The site on this phage tail assembly protein from Bacillaceae poses a problem of mixed chemistry. Its largely helical surface sets leucines and an alanine among glutamines, serines and an aspartate, so a binder must cover nonpolar patches without stranding the polar groups beside them. All structures and outcomes here come from prediction, and none from experiment.

Target sequence: MIEVKLTKPIEIDGKKIEVIKLDLEGLTGADILEVERELRANRTQFNILSQETQLAIAARASGIIADELQKLHWSDFLDVTAQVQLFLLGMESEEQETSEKQQ

Starting nanobody: QVKLEESGGGLVQAGGSLRLSCAASGRTFDIRIVGWFRQTPGKERELVAAIVVGNGITHYADSVKGRFTISRDNAKSTVYLQMNSLKPEDTAVYYCAASTIYGESLYWGPGTQVTVSS

Structure prediction before any mutation:
């Protein structure tokens, strides 16, 4: 369980939220397929480096819908999506070569 | 565009230390996360450590926790990996990688060899 302490708490359904809890390790293949479907509906592609993908994953990992997560102060939003990106990078994402051999 | 160049690799005895540097040039203000990956022949690259440039939050692979420390020097646009208590299992090519706030792909350095002898 990854926890992100907010610098500017938000309110959801009358409750003050000071920490976003991300259960990234608990996500299933069904969760990822749903994220892909949502991204296709918005005419975007699943890309672990994009904040839109990271937001959709954060919503499923936190149980907080993406619209509510978008209400975060921008620095807290970037912190939440960065945690998702770190986790996805740790799953040994596809290797990419950007060195001289690609020129 | 962002350009990355690693330095500081080499040969070291087990139990020793090395400090890797990842110098960034180009549009360095766009960089969001810098990570160190390593790769042994025949295996996929694995994330070793990463740092969020803006706020300094770090992440470490379990295999290196307590031995490796990632840090940043924003004035020099450089990220460091201090590697202590090195083991032969740490032998690999180490790559620096960066993601930007635009998120399209990772920028990679050419890699630096670290060899830990027993």
């Amino acid at each position: 369980m990854i926890e992100v302490k907010l610098t500017k708490p938000i309110e959801i359904d009358g409750k003050k939220i000071e920490v976003i809890k991300l259960d990234l390790e608990g996500l299933t293949g069904a969760d990822i397929l749903e994220v892909e479907r949502e991204l296709r509906a918005n005419r975007t592609q699943f890309n672990i480096l994009s904040q839109e993908t990271q937001l959709a994953i954060a919503a499923r990992a936190s149980g907080i819908i993406a619209d509510e997560l978008q209400k975060l102060h921008w620095s807290d939003f970037l912190d939440v999506t960065a945690q998702v990106q770190l986790f996805l990078l740790g799953m040994e994402s596809e290797e990419q070569e950007t060195s001289e051999k690609q020129q | 565009q962002v350009k990355l160049e690693e330095s500081g690799g080499g040969l070291v005895q087990a139990g020793g230390s090395l400090r890797l540097s990842c110098a960034a040039s180009g549009r360095t203000f766009d960089i969001r996360i810098v990570g160190w990956f390593r790769q042994t022949p025949g295996k996929e690259r694995e994330l070793v450590a990463a740092i969020v440039v803006g706020n300094g939050i770090t992440h470490y692979a379990d295999s290196v926790k307590g031995r490796f420390t990632i840090s940043r020097d924003n004035a020099k646009s450089t990220v460091y990996l201090q590697m202590n208590s090195l083991k032969p299992e740490d032998t690999a090519v180490y790559y620096c990688a960066a993601s930007t706030i635009y998120g399209e792909s990772l920028y990679w350095g050419p890699g630096t060899q670290v060899t830990v002898s027993s």

Numbering runs sequentially along each chain and follows no antibody scheme. Every swap is in the nanobody, and each step is compared with the template, the best design so far.

## Step 1: Position 101

The swap p.Ile101Val shortens a CDR3 residue that grazes the target's Gln51. Predicted affinity is essentially unchanged, and the template stays. Valine grazes Gln51 too, suggesting that the extra carbon contributes little here, although binder Gly103 loses its backbone hydrogen bond to target Asn47.

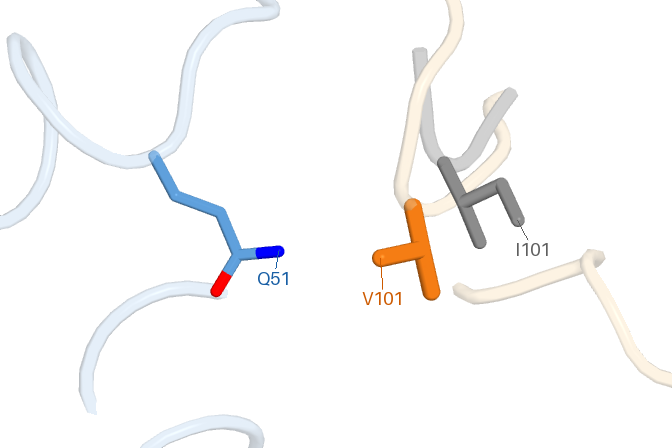
Close-up of p.Ile101Val beside Gln51, with the old side chain gray, the new one orange and target residues blue. These views use one predicted model apiece and draw its polar contacts as dashes; only those that persist from model to model count as bonds in the text.

## Step 2: Positions 32, 99 and 104

Next comes p.Arg32Lys/p.Ser99Leu/p.Glu104Arg. In CDR1, Arg32 packs against target Gln51, Thr81 and Ala82 and hydrogen-bonds to Gln54, Thr81, Gln85 and the Leu78 backbone. In CDR3, Ser99 hydrogen-bonds to target Gln85, and the Glu104 backbone to Asn47.

The combination is predicted to diminish binding. It cannot be placed reliably on the target, and no swap can be singled out.

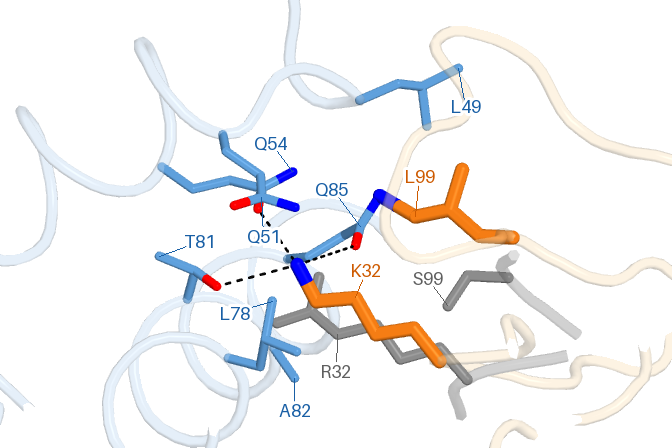
The p.Arg32Lys/p.Ser99Leu swaps, with target residues including Gln51, Thr81 and Gln85.

## Step 3: Position 106

With p.Leu106Gly, CDR3 gives up a side chain that rests against target Leu49. The variant is a poorer predicted binder, with an uncertain pose. Glycine probably forfeits the leucine-to-leucine packing and may also loosen the loop.

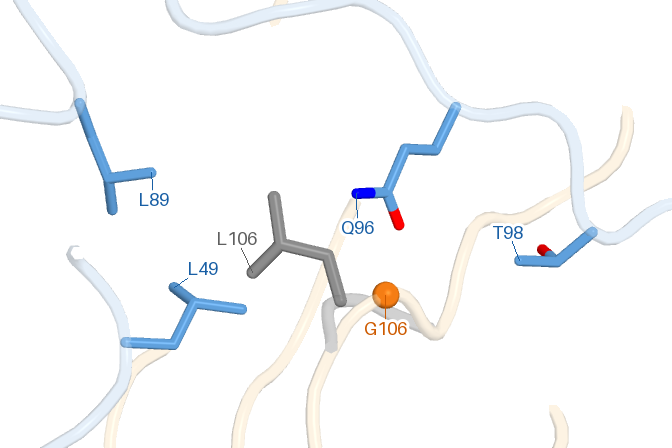
The p.Leu106Gly swap, with target Leu49 and Leu89.

## Step 4: Positions 33, 99 and 103

In p.Ile33Pro/p.Ser99Gln/p.Gly103Tyr, the outgoing CDR1 isoleucine packs against target Ala82, Gln85 and Leu86, while Ser99 bonds to Gln85 and the Gly103 backbone to Asn47. Predicted affinity is much lower, and no dependable pose emerges. Proline restricts the backbone and the other swaps add bulk, so any could contribute.

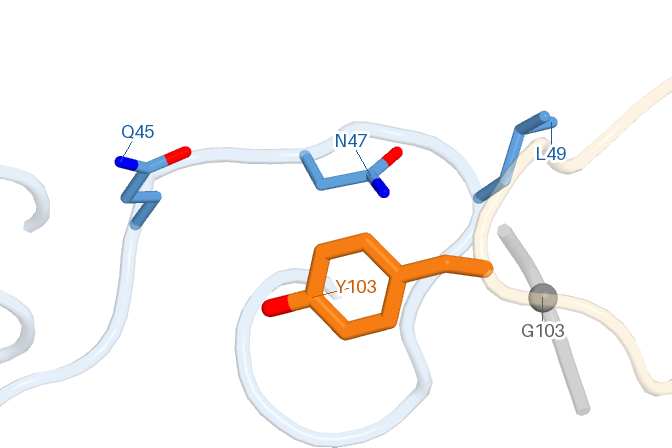
The p.Gly103Tyr swap, with target Gln45, Asn47 and Leu49.

## Step 5: Positions 33, 99 and 104

The set p.Ile33Val/p.Ser99Pro/p.Glu104Arg alters the residue lying on target Ala82, Gln85 and Leu86, the serine bonded to Gln85, and the glutamate whose backbone holds Asn47. It is predicted to diminish binding, and its placement is unresolved. Reduced packing, a missing hydroxyl and a reversed charge are all candidate causes.

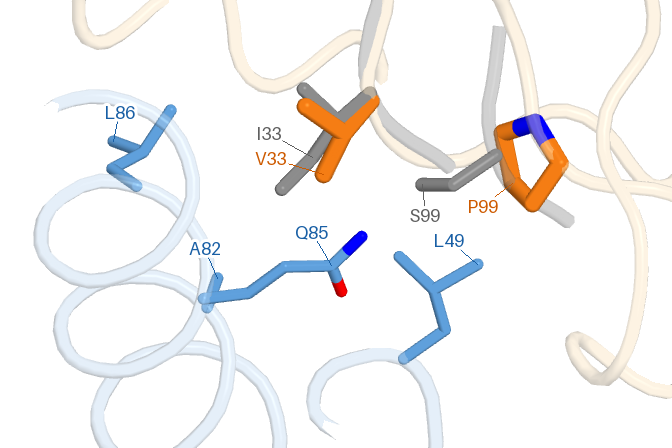
The p.Ile33Val/p.Ser99Pro swaps, with target Ala82, Gln85 and Leu86.

## Step 6: Position 103

Gly103, whose backbone bonds to target Asn47, gains an acidic side chain in p.Gly103Glu. Predicted affinity stays about level, and the template is kept. The nanobody shifts, leaving Glu103 brushing target Leu49 and binder Glu104 against Ser50. That new packing may offset the lost bond.

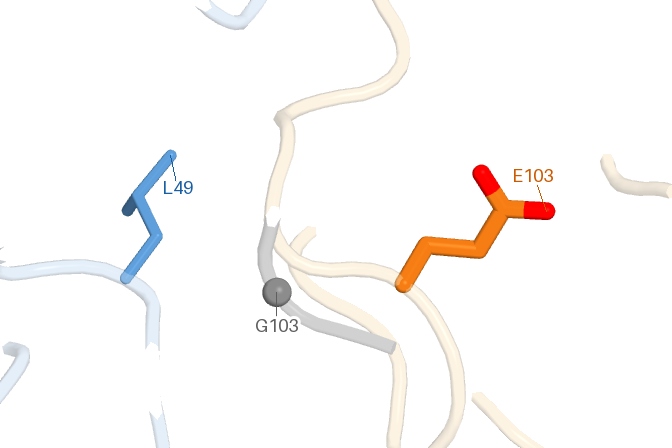
The p.Gly103Glu swap, with target Leu49.

## Step 7: Position 99

On its own, p.Ser99Leu replaces the serine that hydrogen-bonds to target Gln85. The result is a poorer predicted binder that lacks a trustworthy pose. Leucine is larger and has no hydroxyl to offer the glutamine's amide, and either difference could matter.

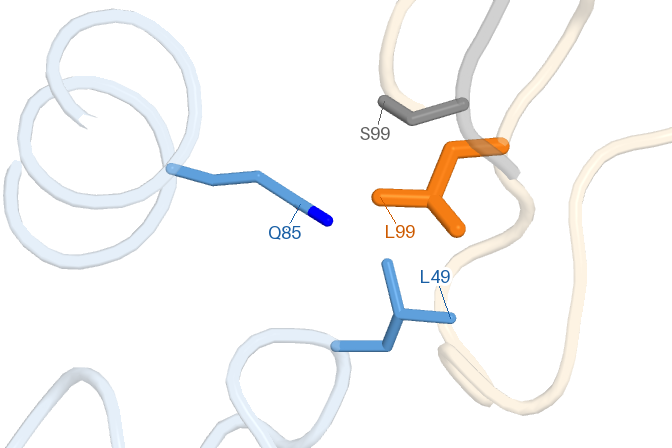
The p.Ser99Leu swap, with target Leu49 and Gln85.

## Step 8: Position 105

The swap p.Ser105Arg lengthens a CDR3 residue that only skims target Leu49. It is predicted to boost binding, and the variant becomes the template. Arginine also just skims Leu49, so the contacts do not explain the gain.

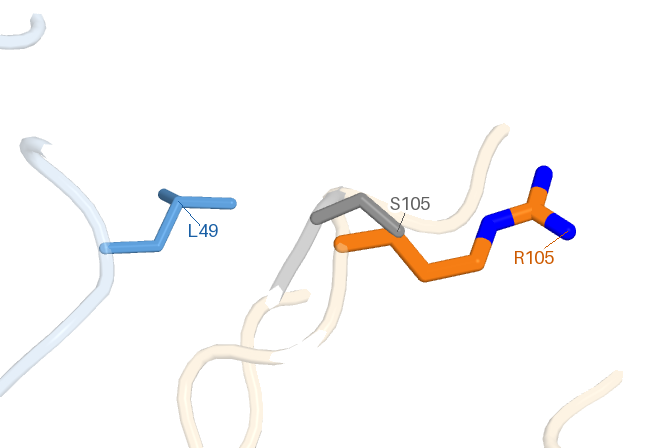
The p.Ser105Arg swap, with target Leu49.

## Step 9: Position 54

In CDR2, p.Gly54Arg replaces a glycine with no consistent target contact. Predicted affinity is much higher, and Arg54 joins Arg105 in the template.

The arginine forms a salt bridge with target Asp79, lies against Ser75 and hydrogen-bonds to that serine's backbone. Its reach and positive charge probably provide a new anchor. This appears to outweigh losing the bonds from binder Arg32 to Gln85 and Gly103 to Asn47, along with Ile33's packing against Ala82.

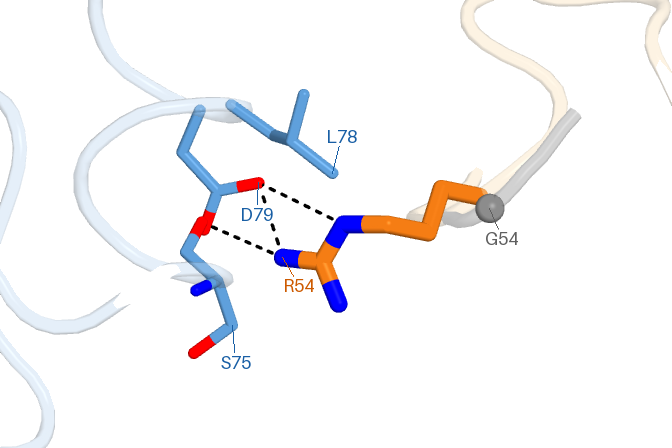
The p.Gly54Arg swap, with target Ser75, Leu78 and Asp79.

## Step 10: Position 33

Ile33, now lying against target Gln85 and Leu86, becomes small and polar in p.Ile33Ser. This is predicted to diminish binding sharply, and the pose becomes uncertain. Serine probably cannot cover the nonpolar surface that isoleucine fits.

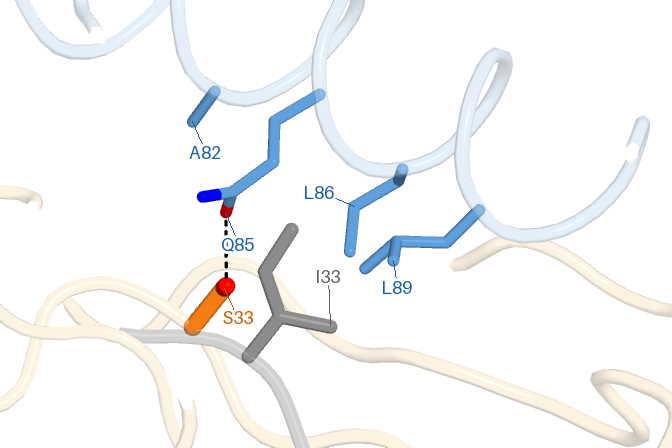
The p.Ile33Ser swap, with target Gln85 and Leu86.

## Step 11: Positions 32, 54 and 106

The set p.Arg32Trp/p.Arg54Asp/p.Leu106Ile changes Arg32, which contacts target Gln51, Gln54, Leu78, Thr81 and Ala82; Arg54, which holds Ser75 and Asp79; and Leu106, which rests on Leu49. A far poorer predicted binder results, with no reliable placement. An aspartate facing Asp79 would turn attraction into repulsion, though the other swaps may share responsibility.

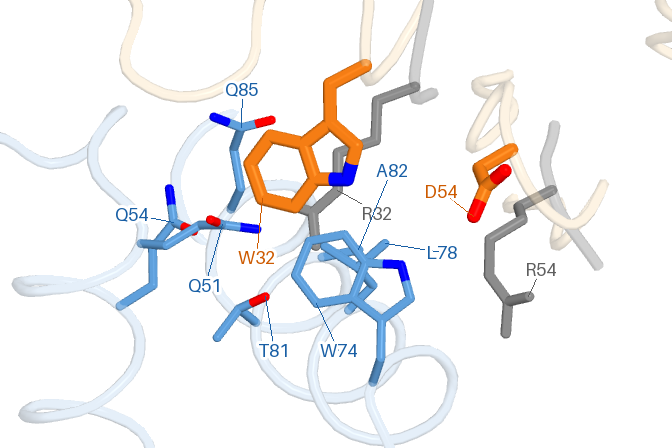
The p.Arg32Trp/p.Arg54Asp swaps, with target residues including Gln51, Trp74 and Leu78.

## Step 12: Positions 32, 57 and 102

In p.Arg32Asn/p.Ile57Thr/p.Tyr102Phe, the outgoing arginine packs against target Gln51, Thr81 and Ala82 and bonds to Gln54, Thr81 and the Leu78 backbone. Ile57 in CDR2 grazes Gln83 and Leu86, and Tyr102 in CDR3 has no lasting partner. Predicted affinity is higher, and all three swaps enter the template.

Asn32 hydrogen-bonds to target Gln85, Phe102 settles against Gln51, and Thr57 remains peripheral. Binder Ile101 now packs against Leu78 and the Glu104 backbone bonds to Asn47, while Val52 leaves Leu86. A shorter residue 32 may let CDR3 approach more closely, but no swap is isolated.

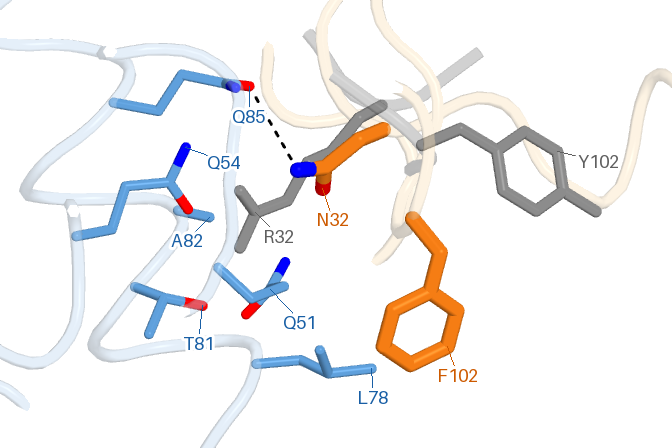
The p.Arg32Asn/p.Tyr102Phe swaps, with target residues including Gln51, Leu78 and Gln85.

## Step 13: Position 103

The swap p.Gly103Tyr adds a ring where glycine lightly touches target Leu49 and Ser50. Predicted affinity is lower. Tyrosine finds no steady partner, binder Ile101 and Phe102 lose their hold on Gln51, and Glu104 trades its backbone bond to Asn47 for another bond to it and packing against Leu49. The ring seems to disturb the loop.

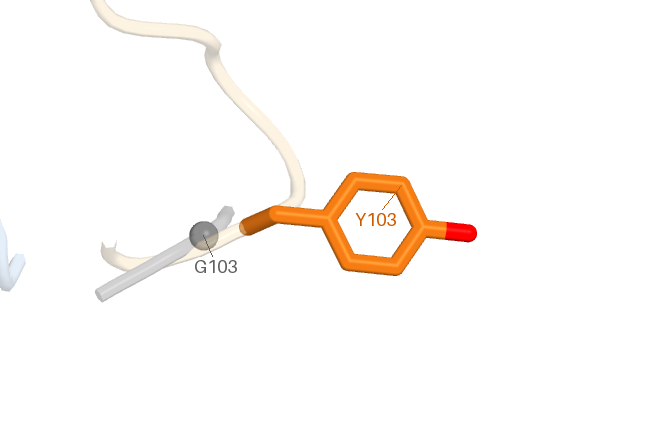
The p.Gly103Tyr swap, with no target residue close enough to draw.

## Step 14: Position 99

With p.Ser99Pro, the hydroxyl bonded to target Gln85 is removed. The swap is predicted to diminish binding greatly. Proline lies against Gln85 without bonding, and surrounding contacts reshuffle, with binder His59 leaving Leu86 and Val52 returning to it. As with leucine, nonpolar bulk appears unable to replace the hydrogen bond.

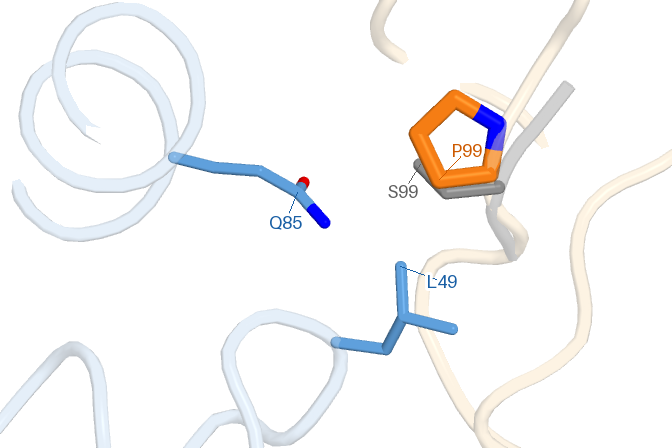
The p.Ser99Pro swap, with target Leu49 and Gln85.

## Step 15: Position 105

Arg105, at the fringe of target Leu49, keeps its charge in p.Arg105Lys. The variant is a comparable predicted binder, and arginine stays. Lysine makes the same faint contact, so length or positive charge may count for more than arginine's particular end group.

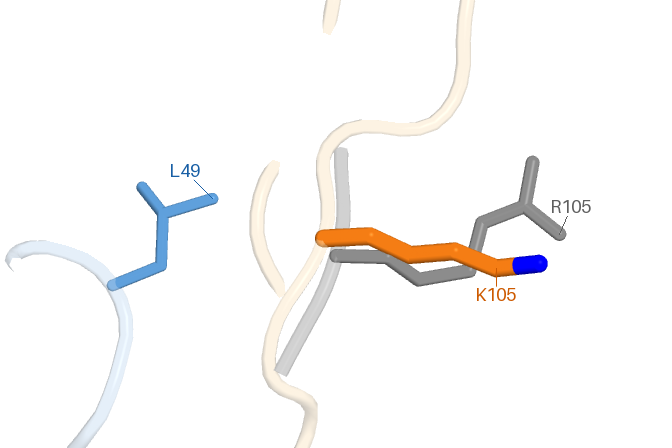
The p.Arg105Lys swap, with target Leu49.

## Step 16: Position 33

The swap p.Ile33Phe enlarges the residue lying against target Gln85 and Leu86. Predicted affinity is far lower. The ring keeps those partners and reaches Leu89, but the nanobody shifts and its Phe102 leaves Gln51. Extra bulk here apparently costs fit elsewhere.

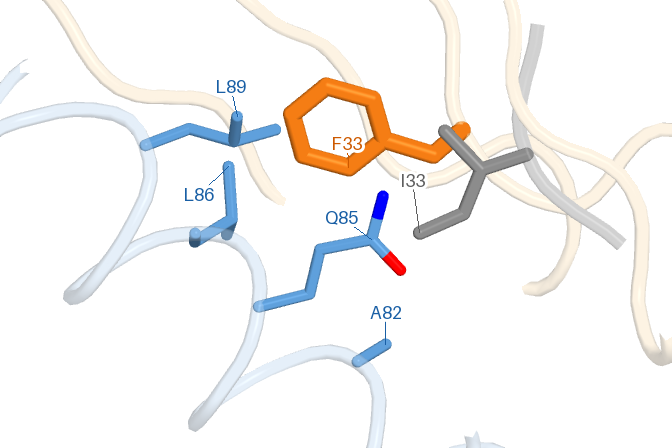
The p.Ile33Phe swap, with target Gln85, Leu86 and Leu89.

## Step 17: Position 103

In p.Gly103Phe, a ring replaces the glycine skimming target Leu49 and Ser50. This yields a poorer predicted binder. Phenylalanine makes no lasting contact, binder Ile101 and Phe102 release Gln51, and the Glu104 backbone releases Asn47. Since tyrosine behaves similarly and flexible glutamate is tolerated in an earlier template, aromatic bulk is the likely problem.

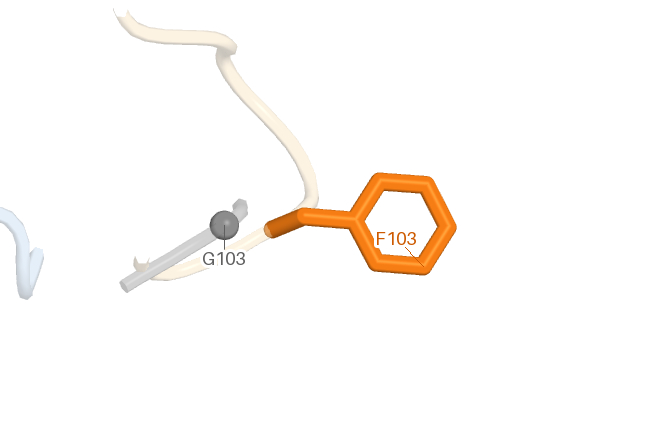
The p.Gly103Phe swap, with no target residue near enough to show.

## Step 18: Position 33

The swap p.Ile33Arg puts a charge where isoleucine meets target Gln85 and Leu86. Predicted affinity is much lower, and the pose is unresolved. Taken with serine and phenylalanine, this suggests that the position needs both nonpolar character and the right size.

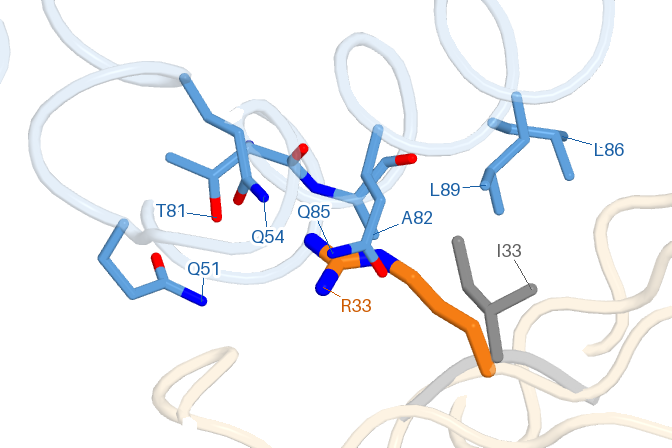
The p.Ile33Arg swap, with target residues including Gln85 and Leu86.

## Step 19: Positions 32, 33 and 101

In p.Asn32Tyr/p.Ile33Val/p.Ile101Ala, the outgoing Asn32 bonds to target Gln85, Ile33 lies against Gln85 and Leu86, and Ile101 packs against Leu78 while its backbone bonds to Gln51. Together the swaps are predicted to diminish binding substantially.

Tyr32 bonds to target Gln51, Thr81 and the backbones of Leu78 and Ala82, and packs against Leu78, Ala82 and Gln85. However, Val33 loses Leu86, and Ala101 merely grazes Gln51. Those losses may outweigh tyrosine's contacts, though the effects cannot be separated.

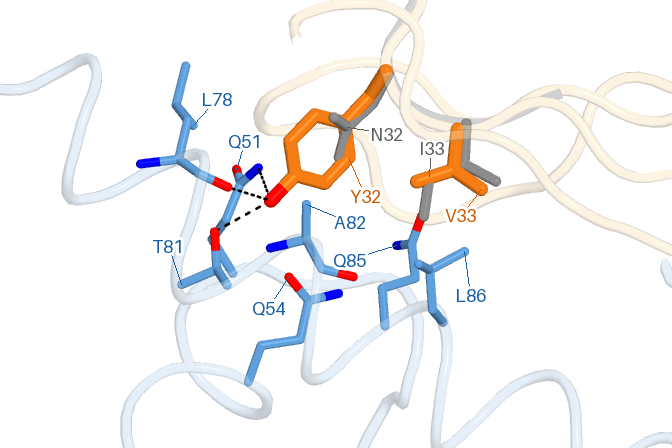
The p.Asn32Tyr/p.Ile33Val swaps, with target residues including Leu78, Gln85 and Leu86.

## The resulting design

The best design is the template from step 12, carrying p.Arg32Asn/p.Gly54Arg/p.Ile57Thr/p.Tyr102Phe/p.Ser105Arg. It is a far better predicted binder than the starting nanobody, and its interface is modelled with confidence.

Final sequence: QVKLEESGGGLVQAGGSLRLSCAASGRTFDINIVGWFRQTPGKERELVAAIVVRNGTTHYADSVKGRFTISRDNAKSTVYLQMNSLKPEDTAVYYCAASTIFGERLYWGPGTQVTVSS

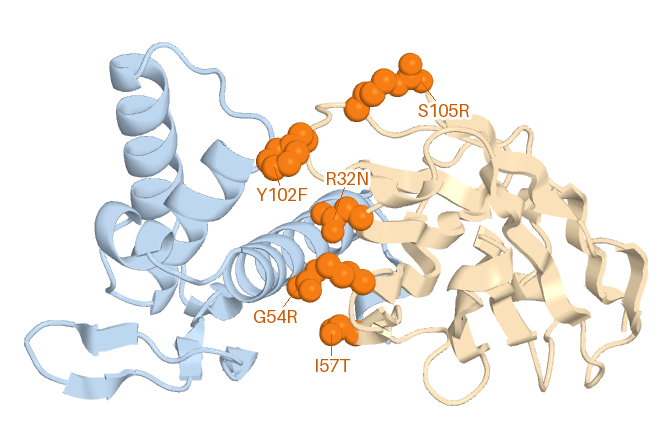
The final complex, with the target pale blue, the binder pale orange and side chains that differ from the start as orange spheres.

## What this target wants

The predictions favor a long, positive side chain at binder position 54, pairing with target Asp79 beside the hydrogen bond from binder Asn55. At target Gln85 they favor small polar partners, Ser99 and, less certainly, Asn32.

Nonpolar packing is best supplied by binder Ile33 against target Gln85 and Leu86, and by Leu106 against Leu49. Binder Ile101 on Leu78 and Phe102 on Gln51 complete the CDR3 contact, with backbone bonds from Ile101 to Gln51 and Glu104 to Asn47. Either arginine or lysine suits position 105, for reasons the contacts leave open.

In the binder, the predictions disfavor small polar, charged or aromatic replacements at 33, nonpolar residues at 99, aromatic rings at 103 and glycine at 106. An acid at 54 also looks risky, although it appears only alongside other swaps.